Mutations in an antibody Fv designed against a Paraliobacillus protein

The target was a YpoC-like domain-containing protein from Paraliobacillus, possibly a single domain of it.

Target sequence: MQTDGKMLIEDWKKQSAIIAELFHQKAYQEARVPMEKYTKQFIHTLFILNKKEWLEGEDFLDNIQTFKYKPLNIKERIQYVIEYPHQYHCFIQLNELYKEVEKIYARAEILEKK

Starting Fv, numbered sequentially along the heavy (H:) and light (L:) chains: VH: QVQLVQSGAEVKKPGSSVKVSCKASGGIFSDLMISWVRQAPGQGLEWMGWILVRFSVTNYAQKFQGRVIITADESSNTAYMELNSLKSEDTAVYYCAKHLLLVDSEGRLLLLNVLDIWGQGTMVTVSS VL: DIVLTQTPLSLPVSLGDQASISCRSSQSLLDDNGDNRLHWYLQKPGQSPKLLIYKASNRASGVPDRFSGSGSGTDFTLKISRVEAEDLGVYFCSQSANGPPITFGAGTKLELK

Co-folded model of the target and the binder:
């Protein structure tokens, strides 16, 4: 379960470079597809981290605000990324969210060991 | 060590369509970005579009927008280019080619839109 | 819409000659990283194009050092220091400065005589 979440984060790290280059080349509509994919994948990492299940398409915003392990201001930040996946500043935001959740994974792993 | 092998020559009538295949081997197909480029007899090179395989994201040259469809089938490691409403001026050799993906010293991916491995070409003849 | 103009369109040479091919762009090909998004291909008779030079001056794998690329911005040159028989064919420059629309020059035919 935690291993599945870490694998999703590693997949983002591998693929974020091509997404960054799509934005650099001003291929904004082309970037929308992978941005939407990795936004959903980020939400999965957050649910896995908190040992909860999420079915894609179900409302999640009220749930994630109550999570023990989460980035600051997660509701507003993820809503913005969902609405504007073709904008470069949303790519920057998604990348920051993945970096933050990676650090939270490491801290949660330590805190849950005695 | 990626190799691209294309389908055989085709003879088509005006108004019909052609679908050329491009089978990849020697790498991870999902990681590829593939362009289609054509060359009319005795003429230069004309870029038609590309596909980023992992995401099935395409970009088409304006000249071909609405007539070209580029797809990829990950189960067969094969990319396809379909050109519709053929005219005699579509007579050409059609190439698939993979993009060179470079990583700089800081680990950033550079997509130069440079074509380093080319298929052997597929002659498409459009005649009445 | 970036137009590439190659000169000459035909370049007759003797084996062992130095050859020089020009590619001029209607707009600067210098990107935000300081890289010139100008590339060179050779198409030998009856073959697919092959990459020679990328980013104006970088030789592709397996390309002999008798090939060199130079230039910046709008003016680019491919030089062959000593032409060999396997160098004969059509040379194309290509640009990718504005992203997805890849365009090619009309080609320069390197031929004997």
């Amino acid at each position: 379960m935690q291993t599945d979440g870490k694998m999703l984060i590693e997949d983002w790290k591998k693929q974020s470079a091509i997404i960054a280059e799509l934005f650099h080349q001003k291929a904004y509509q082309e970037a929308r597809v992978p941005m939407e994919k990795y936004t959903k994948q980020f939400i999965h990492t957050l649910f896995i981290l908190n040992k909860k299940e999420w079915l894609e398409g179900e409302d999640f915003l009220d749930n994630i605000q109550t999570f023990k392990y989460k980035p600051l201001n997660i509701k507003e930040r993820i809503q913005y990324v969902i609405e504007y996946p073709h904008q470069y500043h949303c790519f920057i935001q998604l990348n920051e969210l993945y970096k933050e959740v990676e650090k939270i994974y490491a801290r949660a792993e330590i805190l849950e060991k005695k | 060590q990626v190799q691209l092998v294309q389908s055989g020559a085709e003879v088509k009538k005006p108004g019909s369509s052609v679908k050329v295949s491009c089978k990849a081997s020697g790498g991870i197909f999902s990681d590829l970005m593939i362009s289609w480029v054509r060359q009319a007899p005795g003429q230069g090179l004309e870029w038609m579009g590309w596909i980023l395989v992992r995401f099935s994201v395409t970009n088409y040259a304006q000249k071909f927008q609405g007539r070209v469809i580029i797809t990829a089938d990950e189960s067969s490691n094969t990319a396809y280019m379909e050109l519709n409403s053929l005219k005699s001026e579509d007579t050409a050799v059609y190439y698939c080619a993979k993009h060179l993906l470079l990583v700089d010293s800081e680990g950033r991916l550079l997509l130069l839109n440079v074509l380093d491995i080319w298929g052997q070409g597929t002659m498409v003849t459009v005649s009445s | 819409d970036i137009v590439l103009t190659q000169t000459p369109l035909s370049l007759p040479v003797s084996l062992g000659d130095q050859a020089s091919i020009s590619c001029r762009s209607s707009q600067s090909l210098l990107d935000d990283n300081g890289d010139n998004r100008l590339h060179w291909y050779l198409q030998k008779p009856g073959q697919s194009p092959k990459l020679l030079i990328y980013k104006a001056s970088n030789r592709a794998s397996g390309v002999p050092d008798r090939f060199s690329g130079s230039g910046s911005g709008t003016d680019f040159t491919l030089k062959i220091s000593r032409v060999e028989a396997e160098d004969l064919g059509v040379y194309f420059c290509s640009q990718s400065a504005n992203g997805p629309p890849i365009t090619f020059g009309a080609g320069t035919k390197l031929e004997l005589k």

All structures and binding effects described here, however plausible, were computed rather than measured.

The first variant combined H:V57N in CDR-H2 with L:N33G in CDR-L1. The starting design could not be placed reliably on the target, so neither original residue had assignable contacts. As a result of the pair, predicted affinity decreased. The variant also lacked a reliable pose, leaving the loss unexplained.

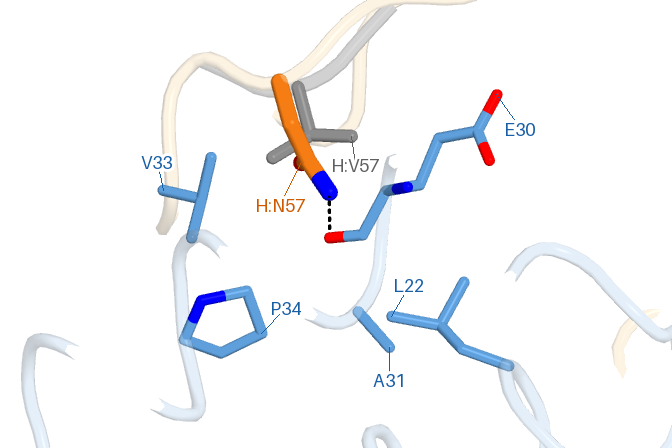
H:V57N near target Glu30, Val33 and Pro34, with the old side chain in gray, the new one in orange and target residues in blue. Here and below, any dashes link polar atoms that lie close in one sampled model; a bond that most other predictions lack is treated as absent in the text.

H:L52R replaced a CDR-H2 leucine whose contacts were likewise undefined. Judged against the running best, still the starting design, it conferred diminished predicted binding. No dependable pose emerged, although a charged side chain may have been unsuited to this position.

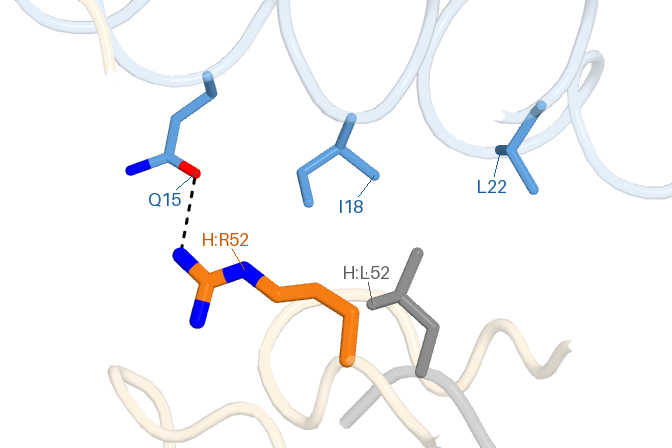
H:L52R near target Gln15, Ile18 and Leu22.

L:R37Y exchanged a CDR-L1 arginine, also without known contacts, for tyrosine. Following this mutation, the binder was predicted to bind much more strongly, and the variant became the running best. It adopted a defined pose in which L:Tyr37 grazed target His24. So light a contact hardly explained the gain; removing a charge or steadying nearby loops may have mattered more.

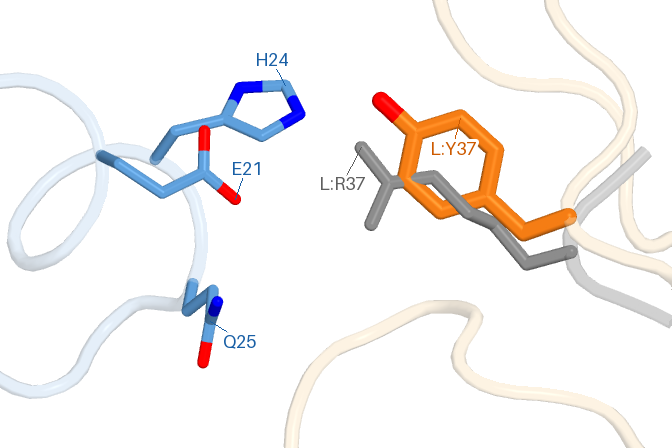
L:R37Y near target Glu21, His24 and Gln25.

H:R108V shortened a CDR-H3 residue that lay against target Ala17. The prediction was much worse, and the binder no longer settled into a clear pose. Short, branched valine may have lacked the reach of arginine or distorted the loop.

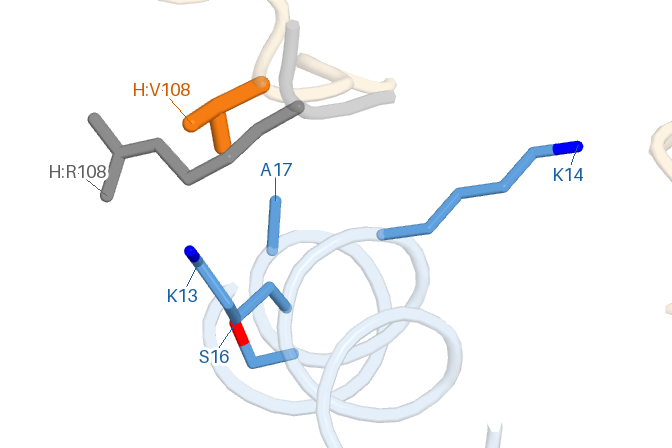
H:R108V near target Lys13, Lys14, Ser16 and Ala17.

H:L109I was paired with L:Y37P. In CDR-H3, H:Leu109 had formed a backbone-to-backbone hydrogen bond with target Lys14 and rested against Lys14 and Ile18, while L:Tyr37 had brushed target His24. Carrying both mutations, the binder was predicted to bind worse than the running best. H:Ile109 kept the Lys14 interactions but lost Ile18, and L:Pro37 made no persistent contact. Either loss could have contributed.

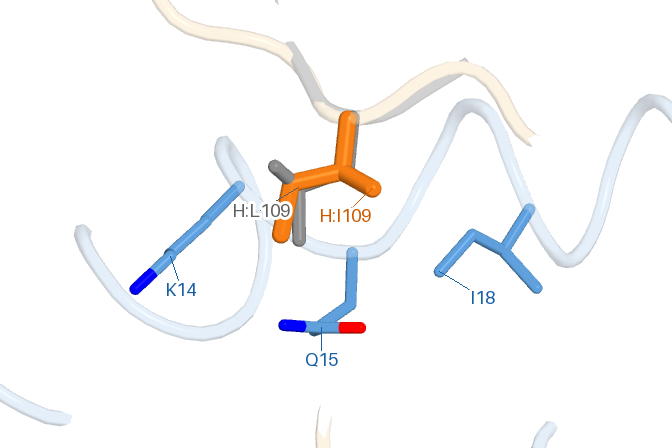
H:L109I near target Lys14, Gln15 and Ile18.

H:F55M and H:R108N were introduced together. H:Phe55 of CDR-H2 had nestled against target Pro34, Lys37 and Tyr38, and H:Arg108 against target Ala17. As a result of these mutations, predicted affinity fell sharply, and the pose became uncertain. Flexible methionine may have been a poor substitute for a flat ring, but its effect could not be separated from the loss of the arginine.

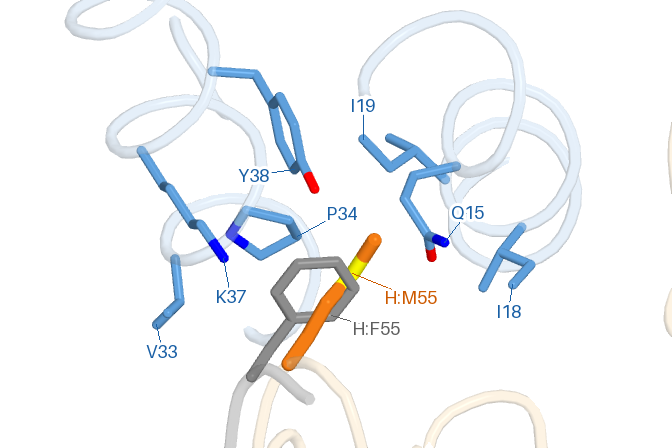
H:F55M near target Pro34, Lys37 and Tyr38.

H:G107R with H:R108M moved the arginine one place along CDR-H3. H:Gly107 had only skimmed target Lys14, and H:Arg108 had contacted target Ala17. Judged against the running best, the pair conferred diminished predicted binding. Neither new residue held a stable contact. H:Leu109 also lost its hydrogen bond and packing with Lys14, and H:Leu111 lost target Ile18, suggesting that the loop had loosened from the helix.

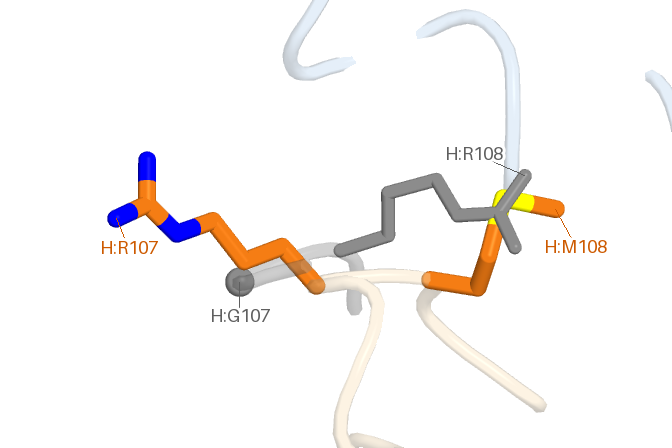
H:G107R and H:R108M, with the old binder overlaid on the new pose and no target residue close enough to be drawn.

H:G107A added only a methyl group to the glycine beside target Lys14. Following this mutation, the binder was predicted to bind more weakly. Alanine kept the same marginal contact, so the cause was not evident at the interface. The loop may have needed a backbone conformation that glycine adopts most easily.

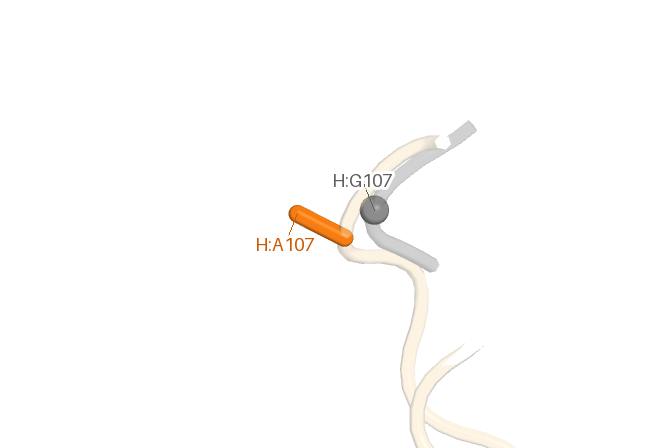
H:G107A, with no target residue close enough to be drawn.

H:L109E put a carboxylate on the residue that hydrogen-bonded to the backbone of target Lys14 and lay against Lys14 and Ile18. The predicted outcome was much worse, with no trustworthy pose remaining. Although glutamate might have paired with the lysine, the cost of partly burying a charge beside Ile18 probably dominated.

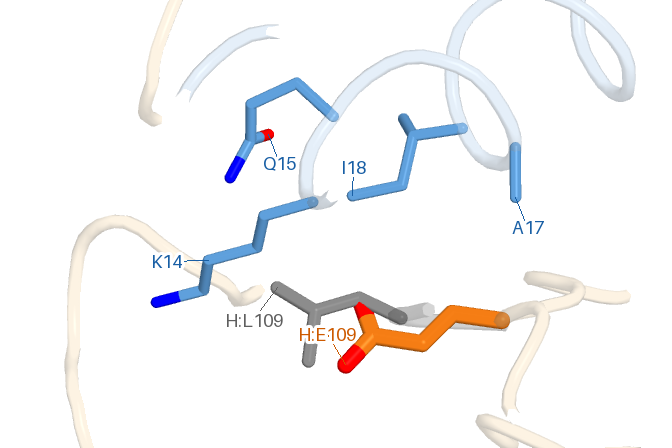
H:L109E near target Lys14, Ala17 and Ile18.

H:L102I and H:L109N both altered CDR-H3, where H:Leu102 had made no lasting target contact and H:Leu109 had engaged target Lys14 and Ile18. Carrying the pair, the binder was predicted to bind better than the running best, which it replaced. H:Asn109 preserved the backbone hydrogen bond and both packing contacts, while H:Ile102 stayed out of contact. Asparagine is neutral and branches at the same atom as leucine, which may have let it fit, but the contacts did not reveal why the pair helped.

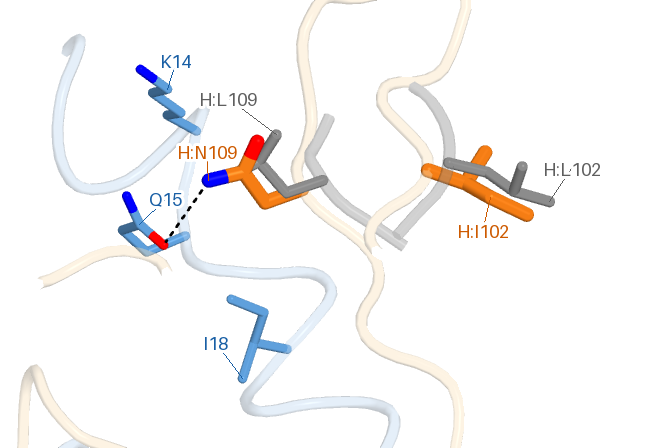
H:L109N and H:L102I, with target Lys14, Gln15 and Ile18.

H:R54K in CDR-H2 accompanied L:P100G in CDR-L3. H:Arg54 had leaned on target Gln15, and L:Pro100 had lightly touched target Gln25. As a result of the two mutations, predicted affinity decreased greatly. Lysine still reached Gln15, whereas glycine lost Gln25. Greater flexibility in CDR-L3 or loss of the broad guanidinium group could have been responsible.

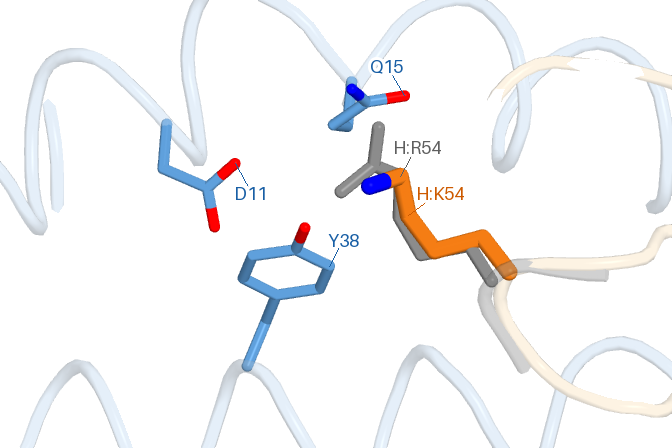
H:R54K near target Asp11, Gln15 and Tyr38.

H:N109F was combined with L:G99S in CDR-L3. H:Asn109 had engaged target Lys14 and Ile18, and L:Gly99 had grazed target Gln25. Judged against the running best, the combination conferred reduced predicted binding. Both positions kept their contacts, but H:Arg54 lost target Gln15, perhaps because the bulky ring crowded that stretch of helix.

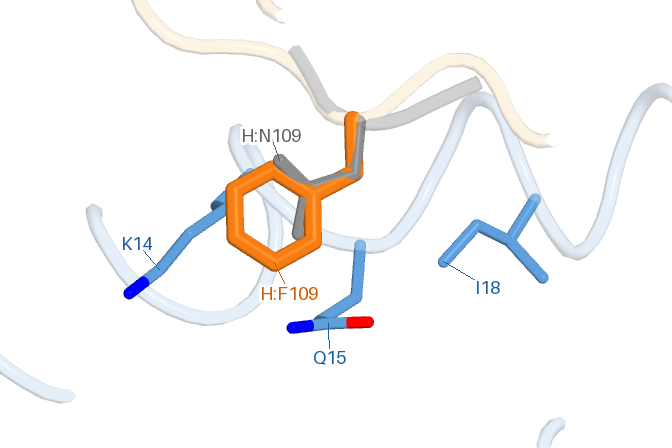
H:N109F near target Lys14, Gln15 and Ile18.

H:V57T was tested with H:N109Y. H:Val57 had sat against target Glu30 and Val33, and H:Asn109 against target Lys14 and Ile18. Following these mutations, the binder was predicted to bind far more weakly. Tyrosine retained the contacts and backbone hydrogen bond, while threonine kept Glu30 but lost Val33. Trading a methyl for a hydroxyl may have spoiled a hydrophobic contact, though the large ring at H:109 could also have contributed.

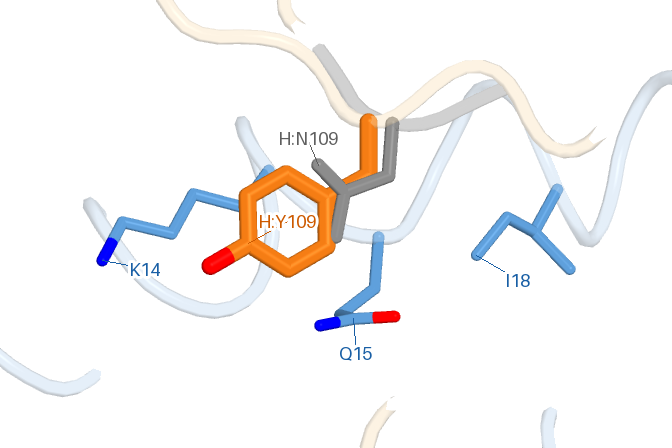
H:N109Y near target Lys14, Gln15 and Ile18.

H:D31T and L:D31Y removed an aspartate from the first CDR of each chain. These had made only glancing contacts, with target Gln15 and His24 respectively. The prediction for the pair was much worse. H:Thr31 made no consistent contact, while L:Tyr31 and L:Tyr37 both now pressed against His24. The added packing did not account for the result; the lost negative charges may have complemented the target's nearby lysines.

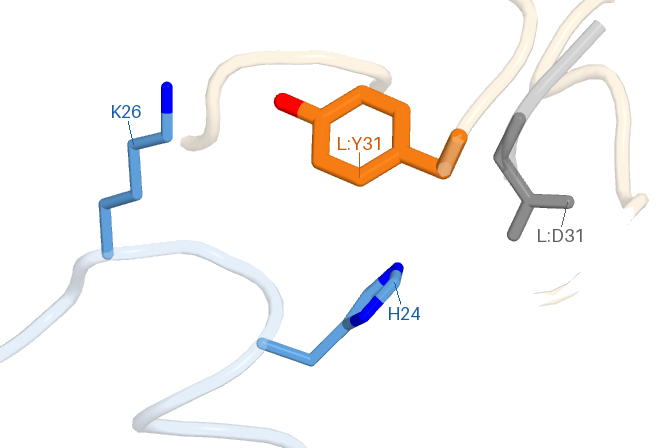
L:D31Y near target His24 and Lys26.

H:L110I in CDR-H3 was joined by L:N98R in CDR-L3. The original residues had just reached target Ala17 and Gln25 respectively. Carrying both mutations, the binder was predicted to bind better than the running best, and both were retained. H:Ile110 still brushed Ala17, and L:Arg98 had no regular partner, so the contacts neither explained the gain nor singled out one mutation.

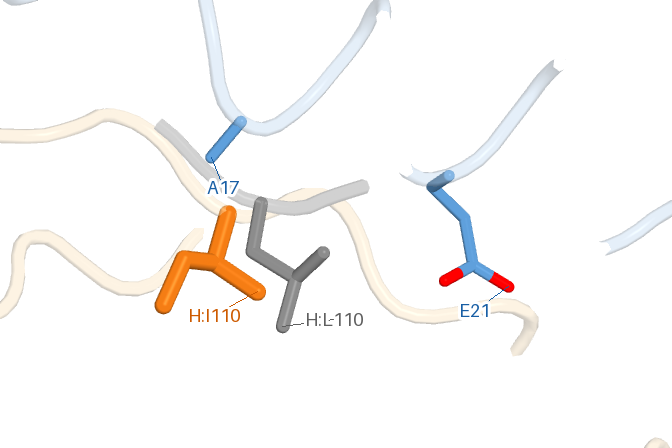
H:L110I near target Ala17 and Glu21.

H:M33Q changed a CDR-H1 methionine that had no sustained target contact. As a result of this mutation, predicted affinity held about level, and the running best was unchanged. Glutamine also stayed clear of the target, which probably explained why a polar residue of similar size was tolerated.

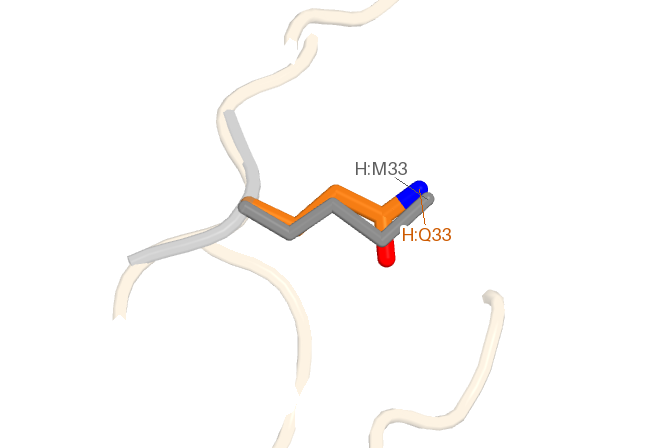
H:M33Q, with no target residue close enough to be drawn.

H:R54Y and H:N109S altered the residues that had contacted target Gln15 and target Lys14 and Ile18 respectively. Judged against the running best, they conferred greatly diminished predicted binding. The pose shifted: H:Tyr54 lay against target Lys99, Glu102 and Lys103 and hydrogen-bonded to Glu102, while H:Ser109 made a backbone hydrogen bond to target Gln93. H:Arg108 lost target Ala17. Changing two neighboring anchors at once probably undermined the original site, and the new contacts did not compensate.

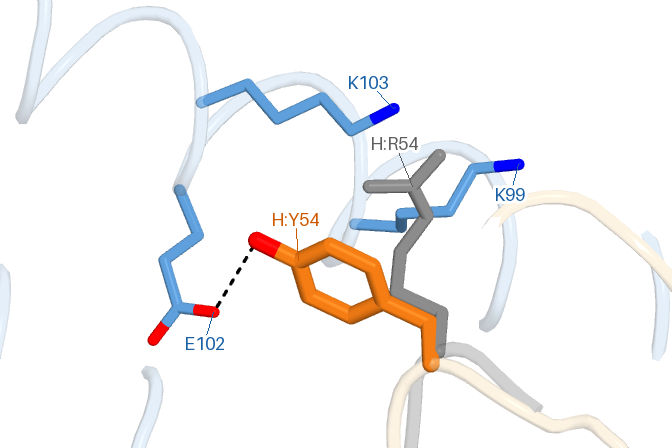
H:R54Y near target Lys99, Glu102 and Lys103, with the old binder overlaid on the new pose.

The best design overall carried L:R37Y, H:L102I, H:L109N, H:L110I and L:N98R. It was predicted to bind far better than the starting design, although its modelled interface was only moderately certain.

Final sequence: VH: QVQLVQSGAEVKKPGSSVKVSCKASGGIFSDLMISWVRQAPGQGLEWMGWILVRFSVTNYAQKFQGRVIITADESSNTAYMELNSLKSEDTAVYYCAKHLLIVDSEGRNILLNVLDIWGQGTMVTVSS VL: DIVLTQTPLSLPVSLGDQASISCRSSQSLLDDNGDNYLHWYLQKPGQSPKLLIYKASNRASGVPDRFSGSGSGTDFTLKISRVEAEDLGVYFCSQSARGPPITFGAGTKLELK

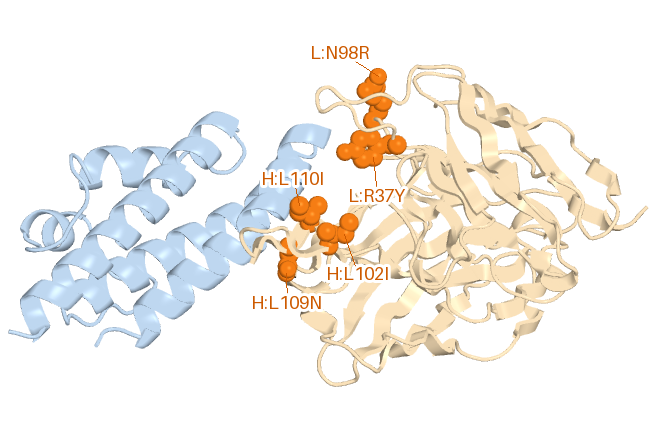
The final complex, with the target in pale blue, the binder in pale orange and side chains differing from the start as orange spheres.

The predictions favored a binder that gripped the target's helices through CDR-H2 and CDR-H3. CDR-H2 supplied mostly hydrophobic packing: H:Trp50 on target Leu22, H:Leu52 on Ile18, the H:Phe55 ring on Pro34, Lys37 and Tyr38, and H:Val57 on Glu30 and Val33, with the long H:Arg54 on Gln15. In CDR-H3, the favored arrangement was glycine at H:107, arginine at H:108 over target Ala17, H:Leu111 on Ile18, and a neutral, medium-sized residue at H:109 covering Lys14 and Ile18 while hydrogen-bonding to the Lys14 backbone. In the light chain, tyrosine was strongly preferred to arginine at L:37 despite its slight contact.

Single mutations argued against arginine at H:52, alanine at H:107, valine at H:108 and glutamate at H:109. Paired mutations cautioned, less conclusively, against aromatic rings at H:109, polar residues at H:57, replacing H:Arg54 or H:Phe55, and removing both Asp31 residues.